The target is a papain-like C-terminal domain from a peptidase C1A family protein of a flowering plant (Pentapetalae). The site spans several strands, the end of a helix and neighbouring loops, and mixes hydrophobic side chains, charged groups and exposed backbone. The binder is an 85-residue minibinder. Every structure and outcome here is computed, and no binding has been measured.

Target sequence: MVPKNDEEALLKAAANQPVSVALEGTGRDFQLYSGGVFTGDCGNSLTHAATIVGYGTSEEGLNYWLIKNSWGETWGENGYMRIQRNVETQGGLCGIAMKASYPIA

Starting binder: MKKLSKETLKEVKEIAKDYEEVDVVFDVKDENSNAKVLGRKKGELEFHPLATAKPDDEAAEDISDKNFKIDVIKLDGYLIITLER

In silico complex, binder last:
């Protein structure tokens, strides 16, 4: 298990392997996401699962997580989403840092 | 542009036989980092971490295969190859 509400610990885990996360995926802005770094309205009801595969900083200077969603290639950026990383909220945007895990080999 | 070697592609295709979709994610900003491999089995919603693989910058090779729908995605410093049955 990755320490809850700790985006720095999540970054260290994501640097070494894909990381399974839970997040709020029921919001309108999340469901209508079509590209860019998501900074929209989102709560922290952990209703959806996704996988972090990377992270970075956009050309505009926004820190992000790169996640693979399960809604097919027509959603987001070819089925992927860049979601803002290192936000003020303790559990991360959409609660992405609240329940993260990866299998131990 | 980074591409899968013939041997790495063969290994990824063997893994993909057991999965509905397999994605290989390369961090092009760190050419020495390992690629991340994730997959989703038939009947599952979530992608699972599967493996890591050394990146390959060999010359371009046709990765098409009639047994898989193969796409290449470029996202802000990442190159992603998807294999879907």
């Amino acid at each position: 298990m990755v320490p809850k509400n700790d985006e720095e610990a999540l970054l260290k885990a994501a640097a070494n392997q894909p990381v399974s996360v839970a997040l709020e995926g029921t919001g309108r802005d999340f469901q209508l996401y079509s590209g860019g770094v998501f900074t929209g309205d989102c709560g922290n009801s952990l209703t959806h699962a996704a996988t972090i595969v990377g992270y970075g900083t956009s050309e505009e200077g926004l820190n992000y997580w790169l996640i693979k969603n399960s809604w097919g290639e027509t959603w987001g950026e070819n089925g992927y989403m860049r979601i803002q990383r290192n936000v003020e909220t303790q559990g991360g945007l959409c609660g992405i840092a609240m329940k993260a895990s990866y299998p131990i080999a | 542009m980074k591409k899968l070697s013939k041997e790495t592609l063969k290994e990824v295709k063997e893994i993909a036989k057991d999965y509905e979709e397999v994605d290989v994610v390369f961090d092009v900003k760190d050419e020495n980092s390992n690629a991340k491999v994730l997959g989703r089995k038939k009947g599952e919603l979530e992608f699972h971490p599967l493996a890591t693989a050394k990146p390959d910058d060999e010359a371009a090779e046709d990765i098409s295969d009639k047994n898989f729908k193969i796409d290449v995605i470029k996202l802000d410093g990442y190159l992603i190859i998807t294999l879907e049955r």

Edits always refer to the binder. Each trial is built on and compared with the current lead, initially the starting design.

## Trial 1: Arginine at 36

What does K36R/Y78F/I80V/E84P do? Binder Lys36 hydrogen-bonds to the backbone of target Ala14 and Val53, Tyr78 to that of target Tyr55, Ile80 touches target Tyr80, and Glu84 sits near the like charge of target Glu73.

The variant comes out behind in the prediction. Arg36 bonds to the backbone of target Ala14 and Ala15 but leaves Val53, Phe78 cannot make tyrosine's hydrogen bond, and binder Glu21 loses its salt bridge to target Lys68. These losses may outweigh removing a repulsion.

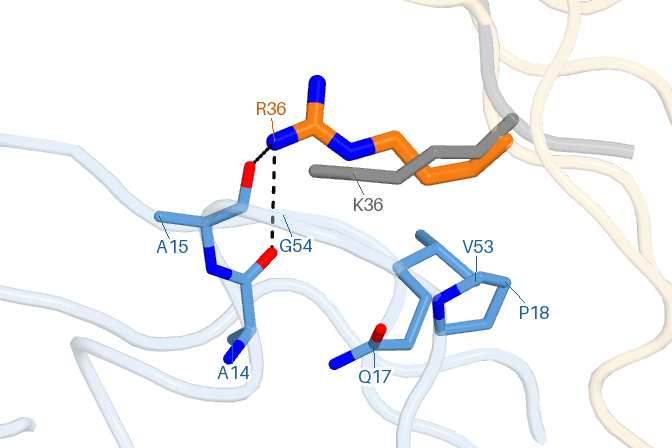
K36R near target Ala14, Ala15 and Val53, with the old side chain gray, the new one orange and target residues blue. These views use one predicted model apiece and draw its polar contacts as dashes; the text counts only contacts that most of the models share.

## Trial 2: Two acids and a leucine

How does E21A/D23T/L75G fare? Binder Glu21 and Asp23, on the first strand, both form salt bridges with target Lys68, while Leu75 rests against target Glu77 and Tyr80.

It scores far below the current lead, and the binder cannot be placed reliably. Removing both partners of the lysine along with a hydrophobic side chain plausibly leaves too little to hold it.

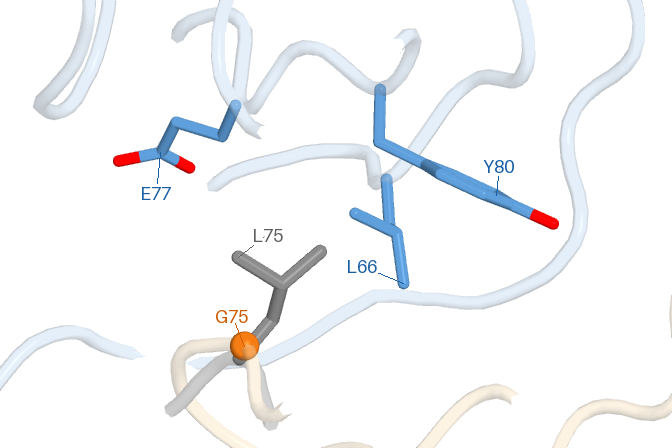
L75G, laid onto the earlier design's pose, beside target Leu66, Glu77 and Tyr80.

## Trial 3: Lysine at 84

What about L38I/A51I/Y78F/E84K? Binder Leu38 touches target Thr51, Val53 and Lys68, and Ala51 has no steady partner. Tyr78 lies on target Gly54 and Leu66, and Glu84 faces target Glu73.

The set is predicted to be advantageous and becomes the current lead. Lys84 turns a repulsion into a salt bridge, Ile38 trades target Thr51 for Pro18, and Phe78 spreads across target Gly54, Tyr55, Tyr64 and Leu66. Charge matching and hydrophobic fit may both help, but Y78F also appeared in trial 1, so it guarantees nothing.

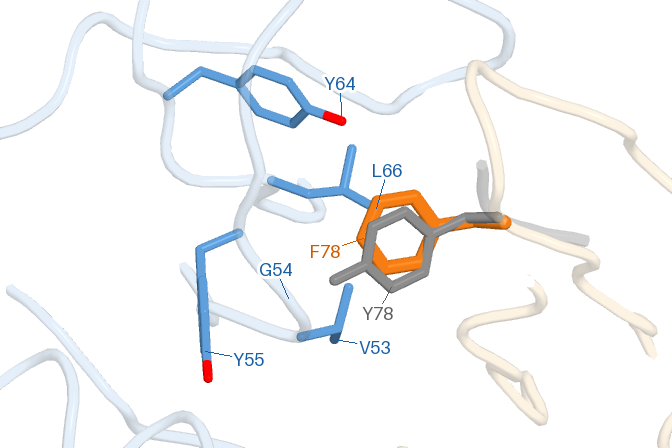
Y78F among target Gly54, Tyr55, Tyr64 and Leu66.

## Trial 4: Arginine at 23

What follows from D23R/D27L/E46D? Besides pairing with target Lys68, binder Asp23 hydrogen-bonds to target Tyr80. Asp27 and Glu46 only graze target Tyr55 and Ala49, respectively.

The variant falls far behind in the prediction, with no dependable binding arrangement. Position 23 is the likeliest cause, since arginine would put a positive charge beside the target's lysine.

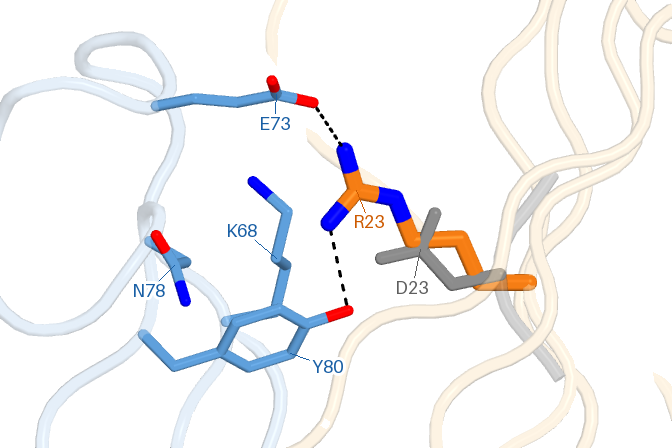
D23R near target Lys68, Glu73 and Tyr80.

## Trial 5: Phenylalanine at 36

How does K36F/L45E/A53L compare? Binder Lys36, on the second strand, bonds to the backbone of target Ala14 and lies along Gln17, Pro18 and Val53. Leu45 makes a backbone hydrogen bond to target Ser70, and Ala53 has no lasting contact.

This variant comes out ahead in the prediction and takes over as the current lead. Phe36 covers target Asn16, Gln17, Pro18 and Val53, while Glu45 only skims the target and Leu53 has no steady partner. A flat, nonpolar ring probably suits the proline and valine better than a flexible, charged chain, though the edit is not tested alone.

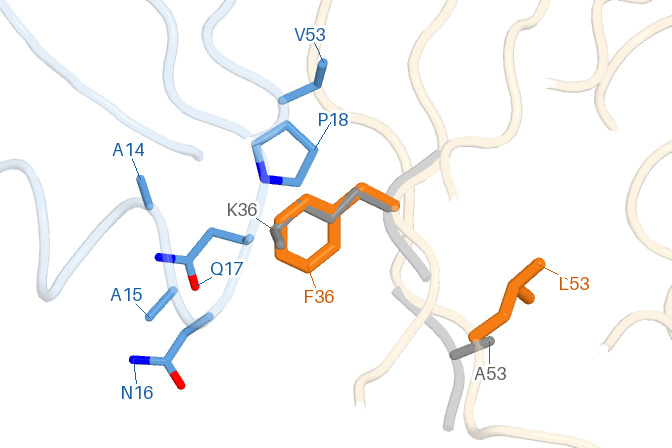
K36F and A53L, with target Asn16, Gln17, Pro18 and Val53.

## Trial 6: Positions 26, 63 and 77

Does F26I/I63L/G77K matter, when none of binder Phe26, Ile63 and Gly77 steadily touches the target?

It is predicted to be tolerated, scoring about level, and the current lead stays. Lys77 gains a hydrogen bond to the backbone of target Tyr55, but neighbouring binder Asp76 loses some of its hold on target Tyr64 and Arg82. The gain and loss may cancel.

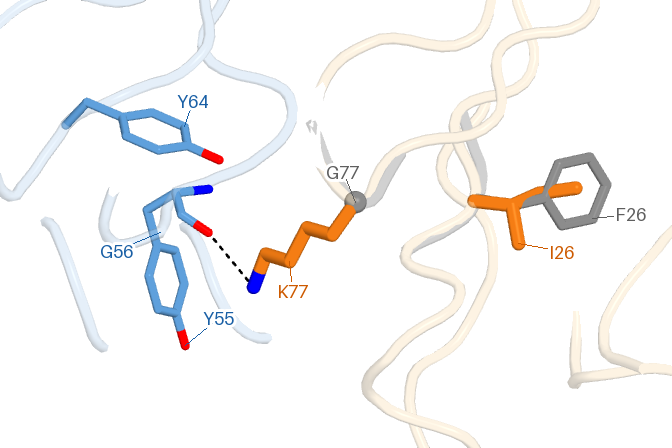
G77K and F26I, with target Tyr55, Gly56 and Tyr64.

## Trial 7: Three hydrophobic replacements

What happens with D23L/P49F/F78V? Binder Asp23 engages target Lys68 and Tyr80, Pro49 nestles among target Pro18, Thr51 and Pro103, and Phe78 covers the target patch around Leu66.

The prediction puts it far behind. Leu23 touches the lysine without balancing its charge, Phe49 retains only target Pro103, and Val78 scarcely reaches the surface. Hydrophobicity seems a poor substitute for matching shape and charge.

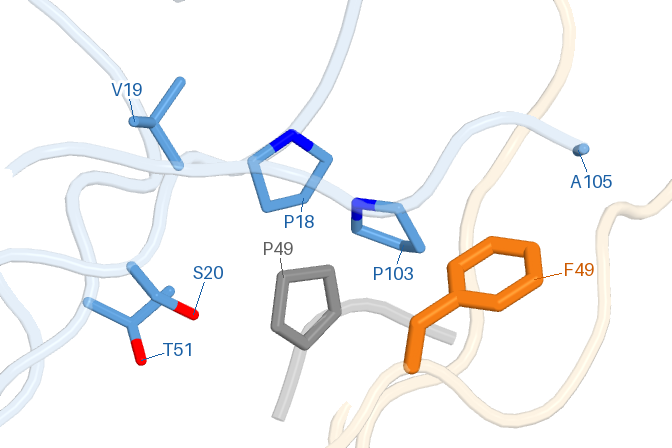
P49F near target Pro18, Thr51 and Pro103.

## Trial 8: Four peripheral positions

Where does E21Y/E46K/I73Y/D76N land? Binder Glu21 pairs with target Lys68, Glu46 touches target Ala49, Ile73 touches target Asn78, and Asp76 binds target Tyr64 and Arg82.

It comes out about even and is not carried forward. Tyr21 hydrogen-bonds to target Lys68 and Glu73, Lys46 to target Ser20, and Asn76 to target Glu77 and Arg82, while Tyr73 still meets Asn78. Hydrogen bonds apparently can stand in for these two salt bridges, at least with binder Asp23 in place.

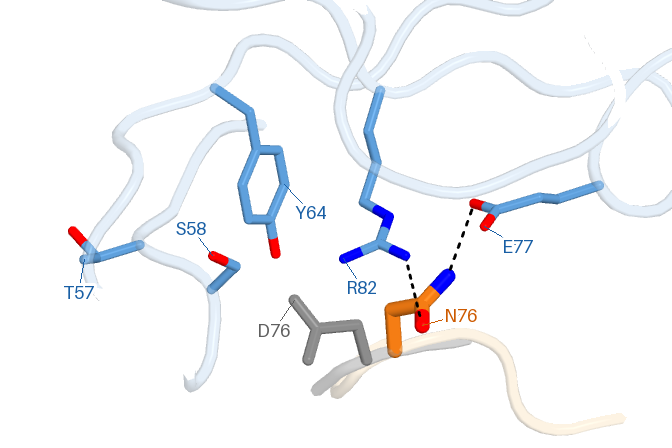
D76N beside target Tyr64, Glu77 and Arg82.

## Trial 9: Positions 36, 38, 49 and 75

What is the effect of F36L/I38F/P49R/L75I? Binder Phe36, Ile38 and Pro49 all meet target Pro18, and Leu75 touches target Leu66, Glu77, Tyr80 and Arg82.

The set is predicted to be severely damaging. Ile75 keeps leucine's partners, but Leu36 and Arg49 hold only Pro18, and Phe38 shifts from it toward target Tyr80. Binder Phe47 also loses its backbone hydrogen bond to target Thr51. The trouble probably lies in the disturbed fit around the target's proline.

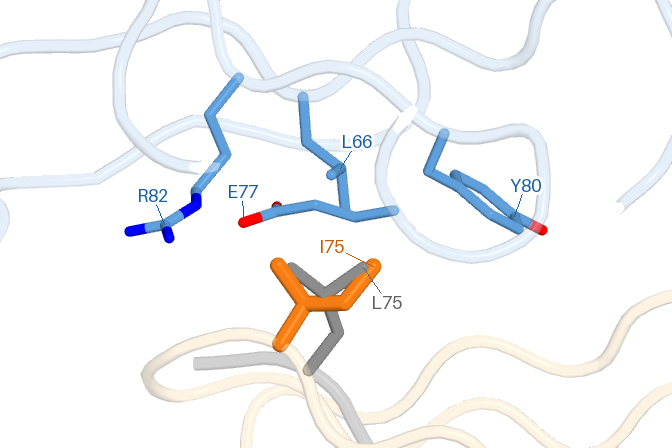
L75I among target Leu66, Glu77, Tyr80 and Arg82.

## Trial 10: Tyrosine, methionine and leucine

How does F36Y/P49M/F78L perform? Binder Phe36 spans target Asn16 to Pro18 and Val53, Pro49 sits between target Pro18 and Pro103, and Phe78 reaches from target Gly54 to Tyr64 and Leu66.

It scores far below the current lead. Tyr36 bonds to the backbone of Asn16 but leaves Val53, Met49 keeps only Pro18, and Leu78 touches just Val53 and Leu66. Modest losses of nonpolar contact at three places may add up.

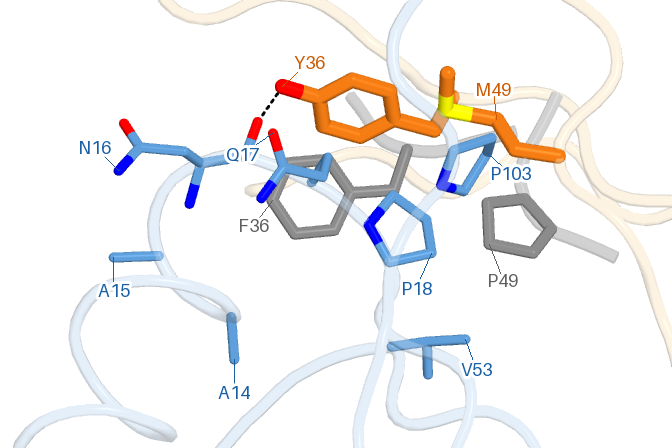
F36Y and P49M, with target Asn16, Pro18, Val53 and Pro103.

## Trial 11: Tryptophan at 38

What comes of F36Q/I38W/D62S/I73L? Binder Phe36 and Ile38 share target Pro18 and Val53, Asp62 has no steady partner, and Ile73 touches target Asn78.

This variant trails by a wide margin in the prediction. Leu73 keeps its partner, but Gln36 retains only Pro18, and Trp38 exchanges target Lys68 for Thr51. Binder Phe47 loses its backbone bond to Thr51, suggesting that the bulky tryptophan may push neighbouring contacts apart.

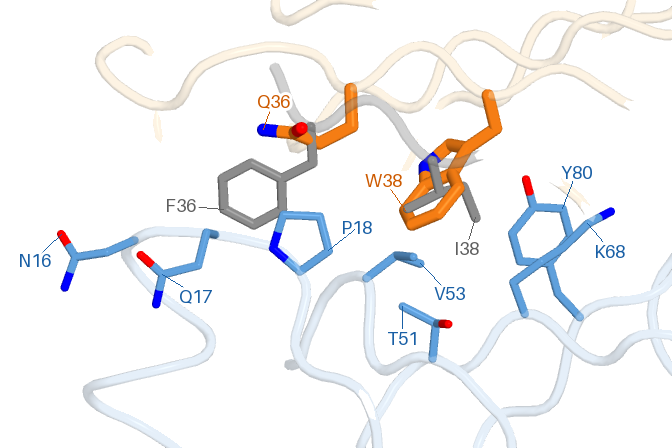
I38W and F36Q near target Pro18, Thr51, Val53 and Lys68.

## Trial 12: Valine at 78

What does E45M/T52I/F78V change? Binder Glu45 brushes target His48, Ser70 and Trp71, Thr52 touches target Gln17, and Phe78 lies over target Gly54, Tyr55, Tyr64 and Leu66.

The edits are predicted to be damaging. Met45 makes a backbone bond to Ser70 and Ile52 keeps Gln17, but Val78 reaches only Leu66, and binder Leu75 loses most of its partners. Valine is probably too short to cover this patch.

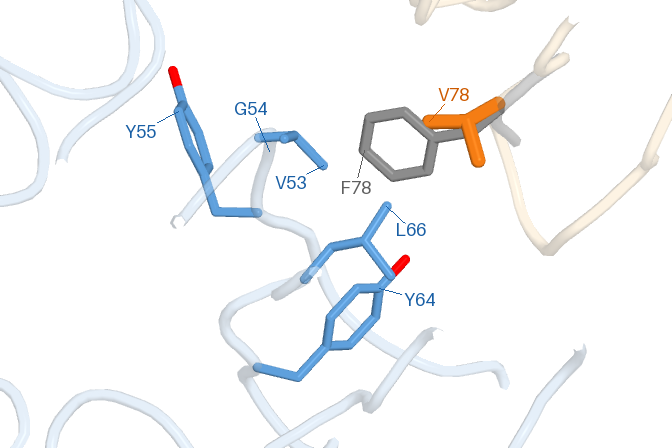
F78V beside target Gly54, Tyr55, Tyr64 and Leu66.

## Trial 13: Positions 45, 47, 49 and 78

And E45Q/F47V/P49D/F78G? Binder Glu45 is at the fringe of the interface, Phe47 bonds to target Thr51 and leans on Lys68, Pro49 fits between the target's Pro18 and Pro103, and Phe78 covers target Leu66.

The variant comes out far behind in the prediction. Gln45 touches target Ser70, but Val47 loses the backbone bond, Asp49 keeps only Pro18, and Gly78 has no steady contact. Losing a large ring and placing a charge beside a nonpolar proline are both likely costs.

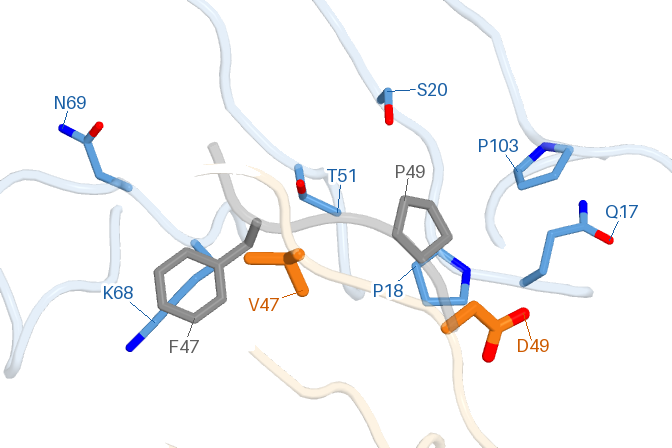
P49D and F47V, with target Pro18, Thr51, Lys68 and Pro103.

## Trial 14: Positions 8, 26 and 77

What does T8N/F26I/G77K bring? Binder Thr8 lies in a helix, Phe26 in a strand and Gly77 in a loop, all without steady target contact.

It scores above the current lead and replaces it. Lys77 again bonds to the backbone of target Tyr55, while binder Asp76 loses its salt bridge to target Arg82. This design differs from that of trial 6 only at binder positions 8 and 63, neither in steady contact, so the contacts do not explain the gain.

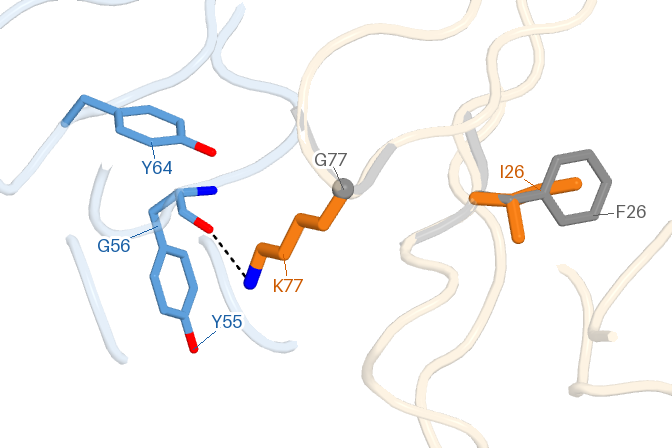
G77K and F26I near target Tyr55, Gly56 and Tyr64.

## Trial 15: Valine at 49

How does V25M/P49V/K84N turn out? Binder Val25 touches target Val53, Pro49 meets target Pro18, Thr51 and Pro103, and Lys84 pairs with target Glu73.

The prediction places it far behind. Met25 adds target Tyr80, but Val49 keeps only Pro18, and both binder Glu21 and position 84 lose their salt bridges. Those losses likely contribute, and even a small hydrophobic residue does not reproduce proline's fit.

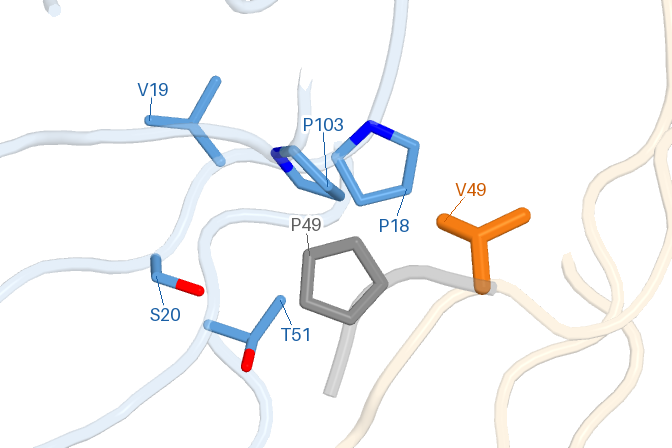
P49V near target Pro18, Thr51 and Pro103.

## Trial 16: Lysine at 21

What happens under E21K/V25I/F78M? Binder Glu21 pairs with target Lys68, Val25 touches target Val53, and Phe78 contacts target Gly54, Tyr64 and Leu66.

The variant scores below the current lead. Lys21 pairs with target Glu73 but sits near the like charge of Lys68, and binder Lys84 loses its own bridge to Glu73. Ile25 keeps Val53, while Met78 holds only Leu66. Repulsion and thinner coverage could both be responsible.

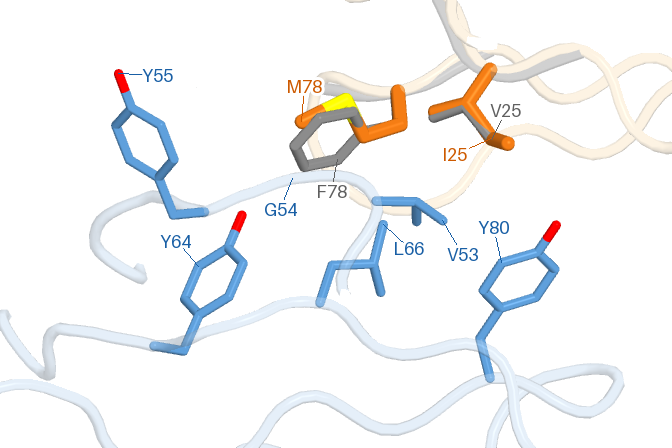
F78M and V25I, with target Val53, Gly54, Tyr64 and Leu66.

## Trial 17: Rings at 23 and 36

How does D23F/F36Y/E45M do? Binder Asp23 binds target Lys68 and Tyr80, Phe36 lies on target Ala14, Asn16 to Pro18 and Val53, and Glu45 lightly touches target Ser70.

The combination is predicted to be highly damaging. Tyr36 keeps the ring's contacts and adds hydrogen bonds to the target backbone, and Met45 stays marginal. However, neither Phe23 nor binder Glu21 forms a salt bridge with Lys68, which is probably the main cost.

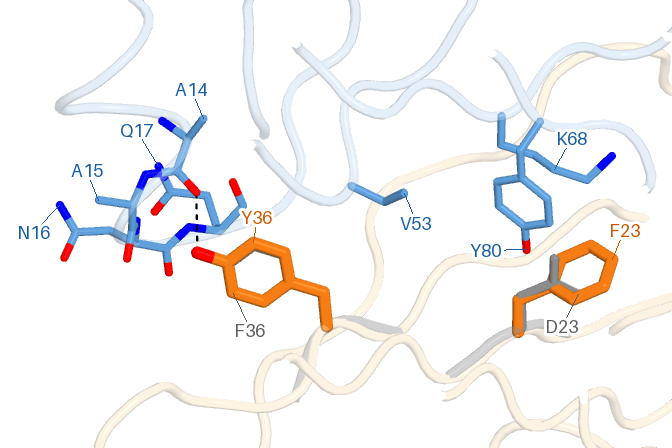
F36Y and D23F, with target Asn16, Val53, Lys68 and Tyr80.

## Trial 18: Glutamates at 38 and 78

What results from I38E/E45L/D76Q/F78E? Binder Ile38 touches target Pro18, Val53 and Lys68, Glu45 is peripheral, Asp76 hydrogen-bonds to target Tyr64, and Phe78 rests on target Gly54, Tyr64 and Leu66.

It scores far below the current lead, and no trustworthy placement emerges. Burying two acids against largely nonpolar surfaces would probably cost more in lost hydration than they could recover.

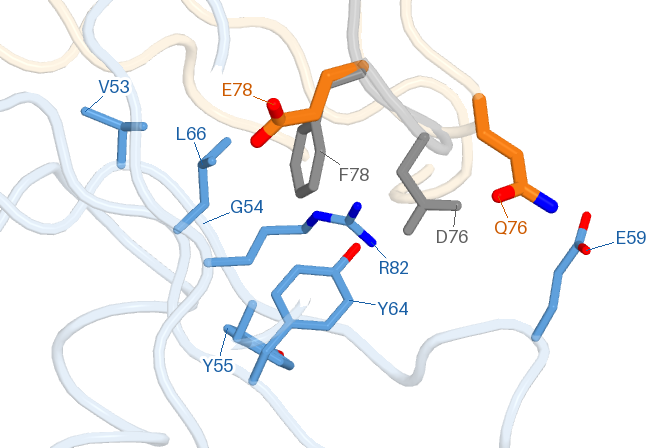
F78E and D76Q, laid onto the earlier design's pose, near target Tyr64, Leu66 and Arg82.

## What this target wants

The best design is that of trial 14, which also carries the edits of trials 3 and 5. It comes out far ahead of the start in the prediction, with a confidently modelled interface.

Final binder: MKKLSKENLKEVKEIAKDYEEVDVVIDVKDENSNAFVIGRKKGEEEFHPLITLKPDDEAAEDISDKNFKIDVIKLDKFLIITLKR

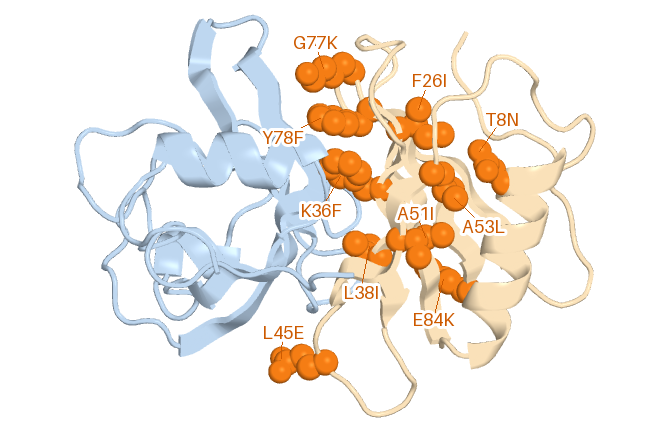
The whole final complex, with the target pale blue, the binder pale orange and side chains that differ from the start as orange spheres.

Since edits always came in groups, preferences at single positions are inferences. The predictions favor nonpolar cover over target Pro18 and Val53, supplied by binder Phe36, Ile38 and Val25, with compact Pro49 between target Pro18 and Pro103. They also favor a ring at binder position 78 over target Gly54, Tyr64 and Leu66, with Leu75 alongside, and an intact backbone bond from binder Phe47 to target Thr51.

Around those patches, they favor matched charges: binder Asp23 at target Lys68, supported by Glu21 or a hydrogen-bonding substitute, and binder Lys84 at target Glu73. Binder positions 46, 73 and 76 appear more forgiving.

The predictions argue against replacing binder Asp23 or Pro49, removing the ring at 78, putting a bulky ring or an acid at 38, and bringing positive charge next to target Lys68.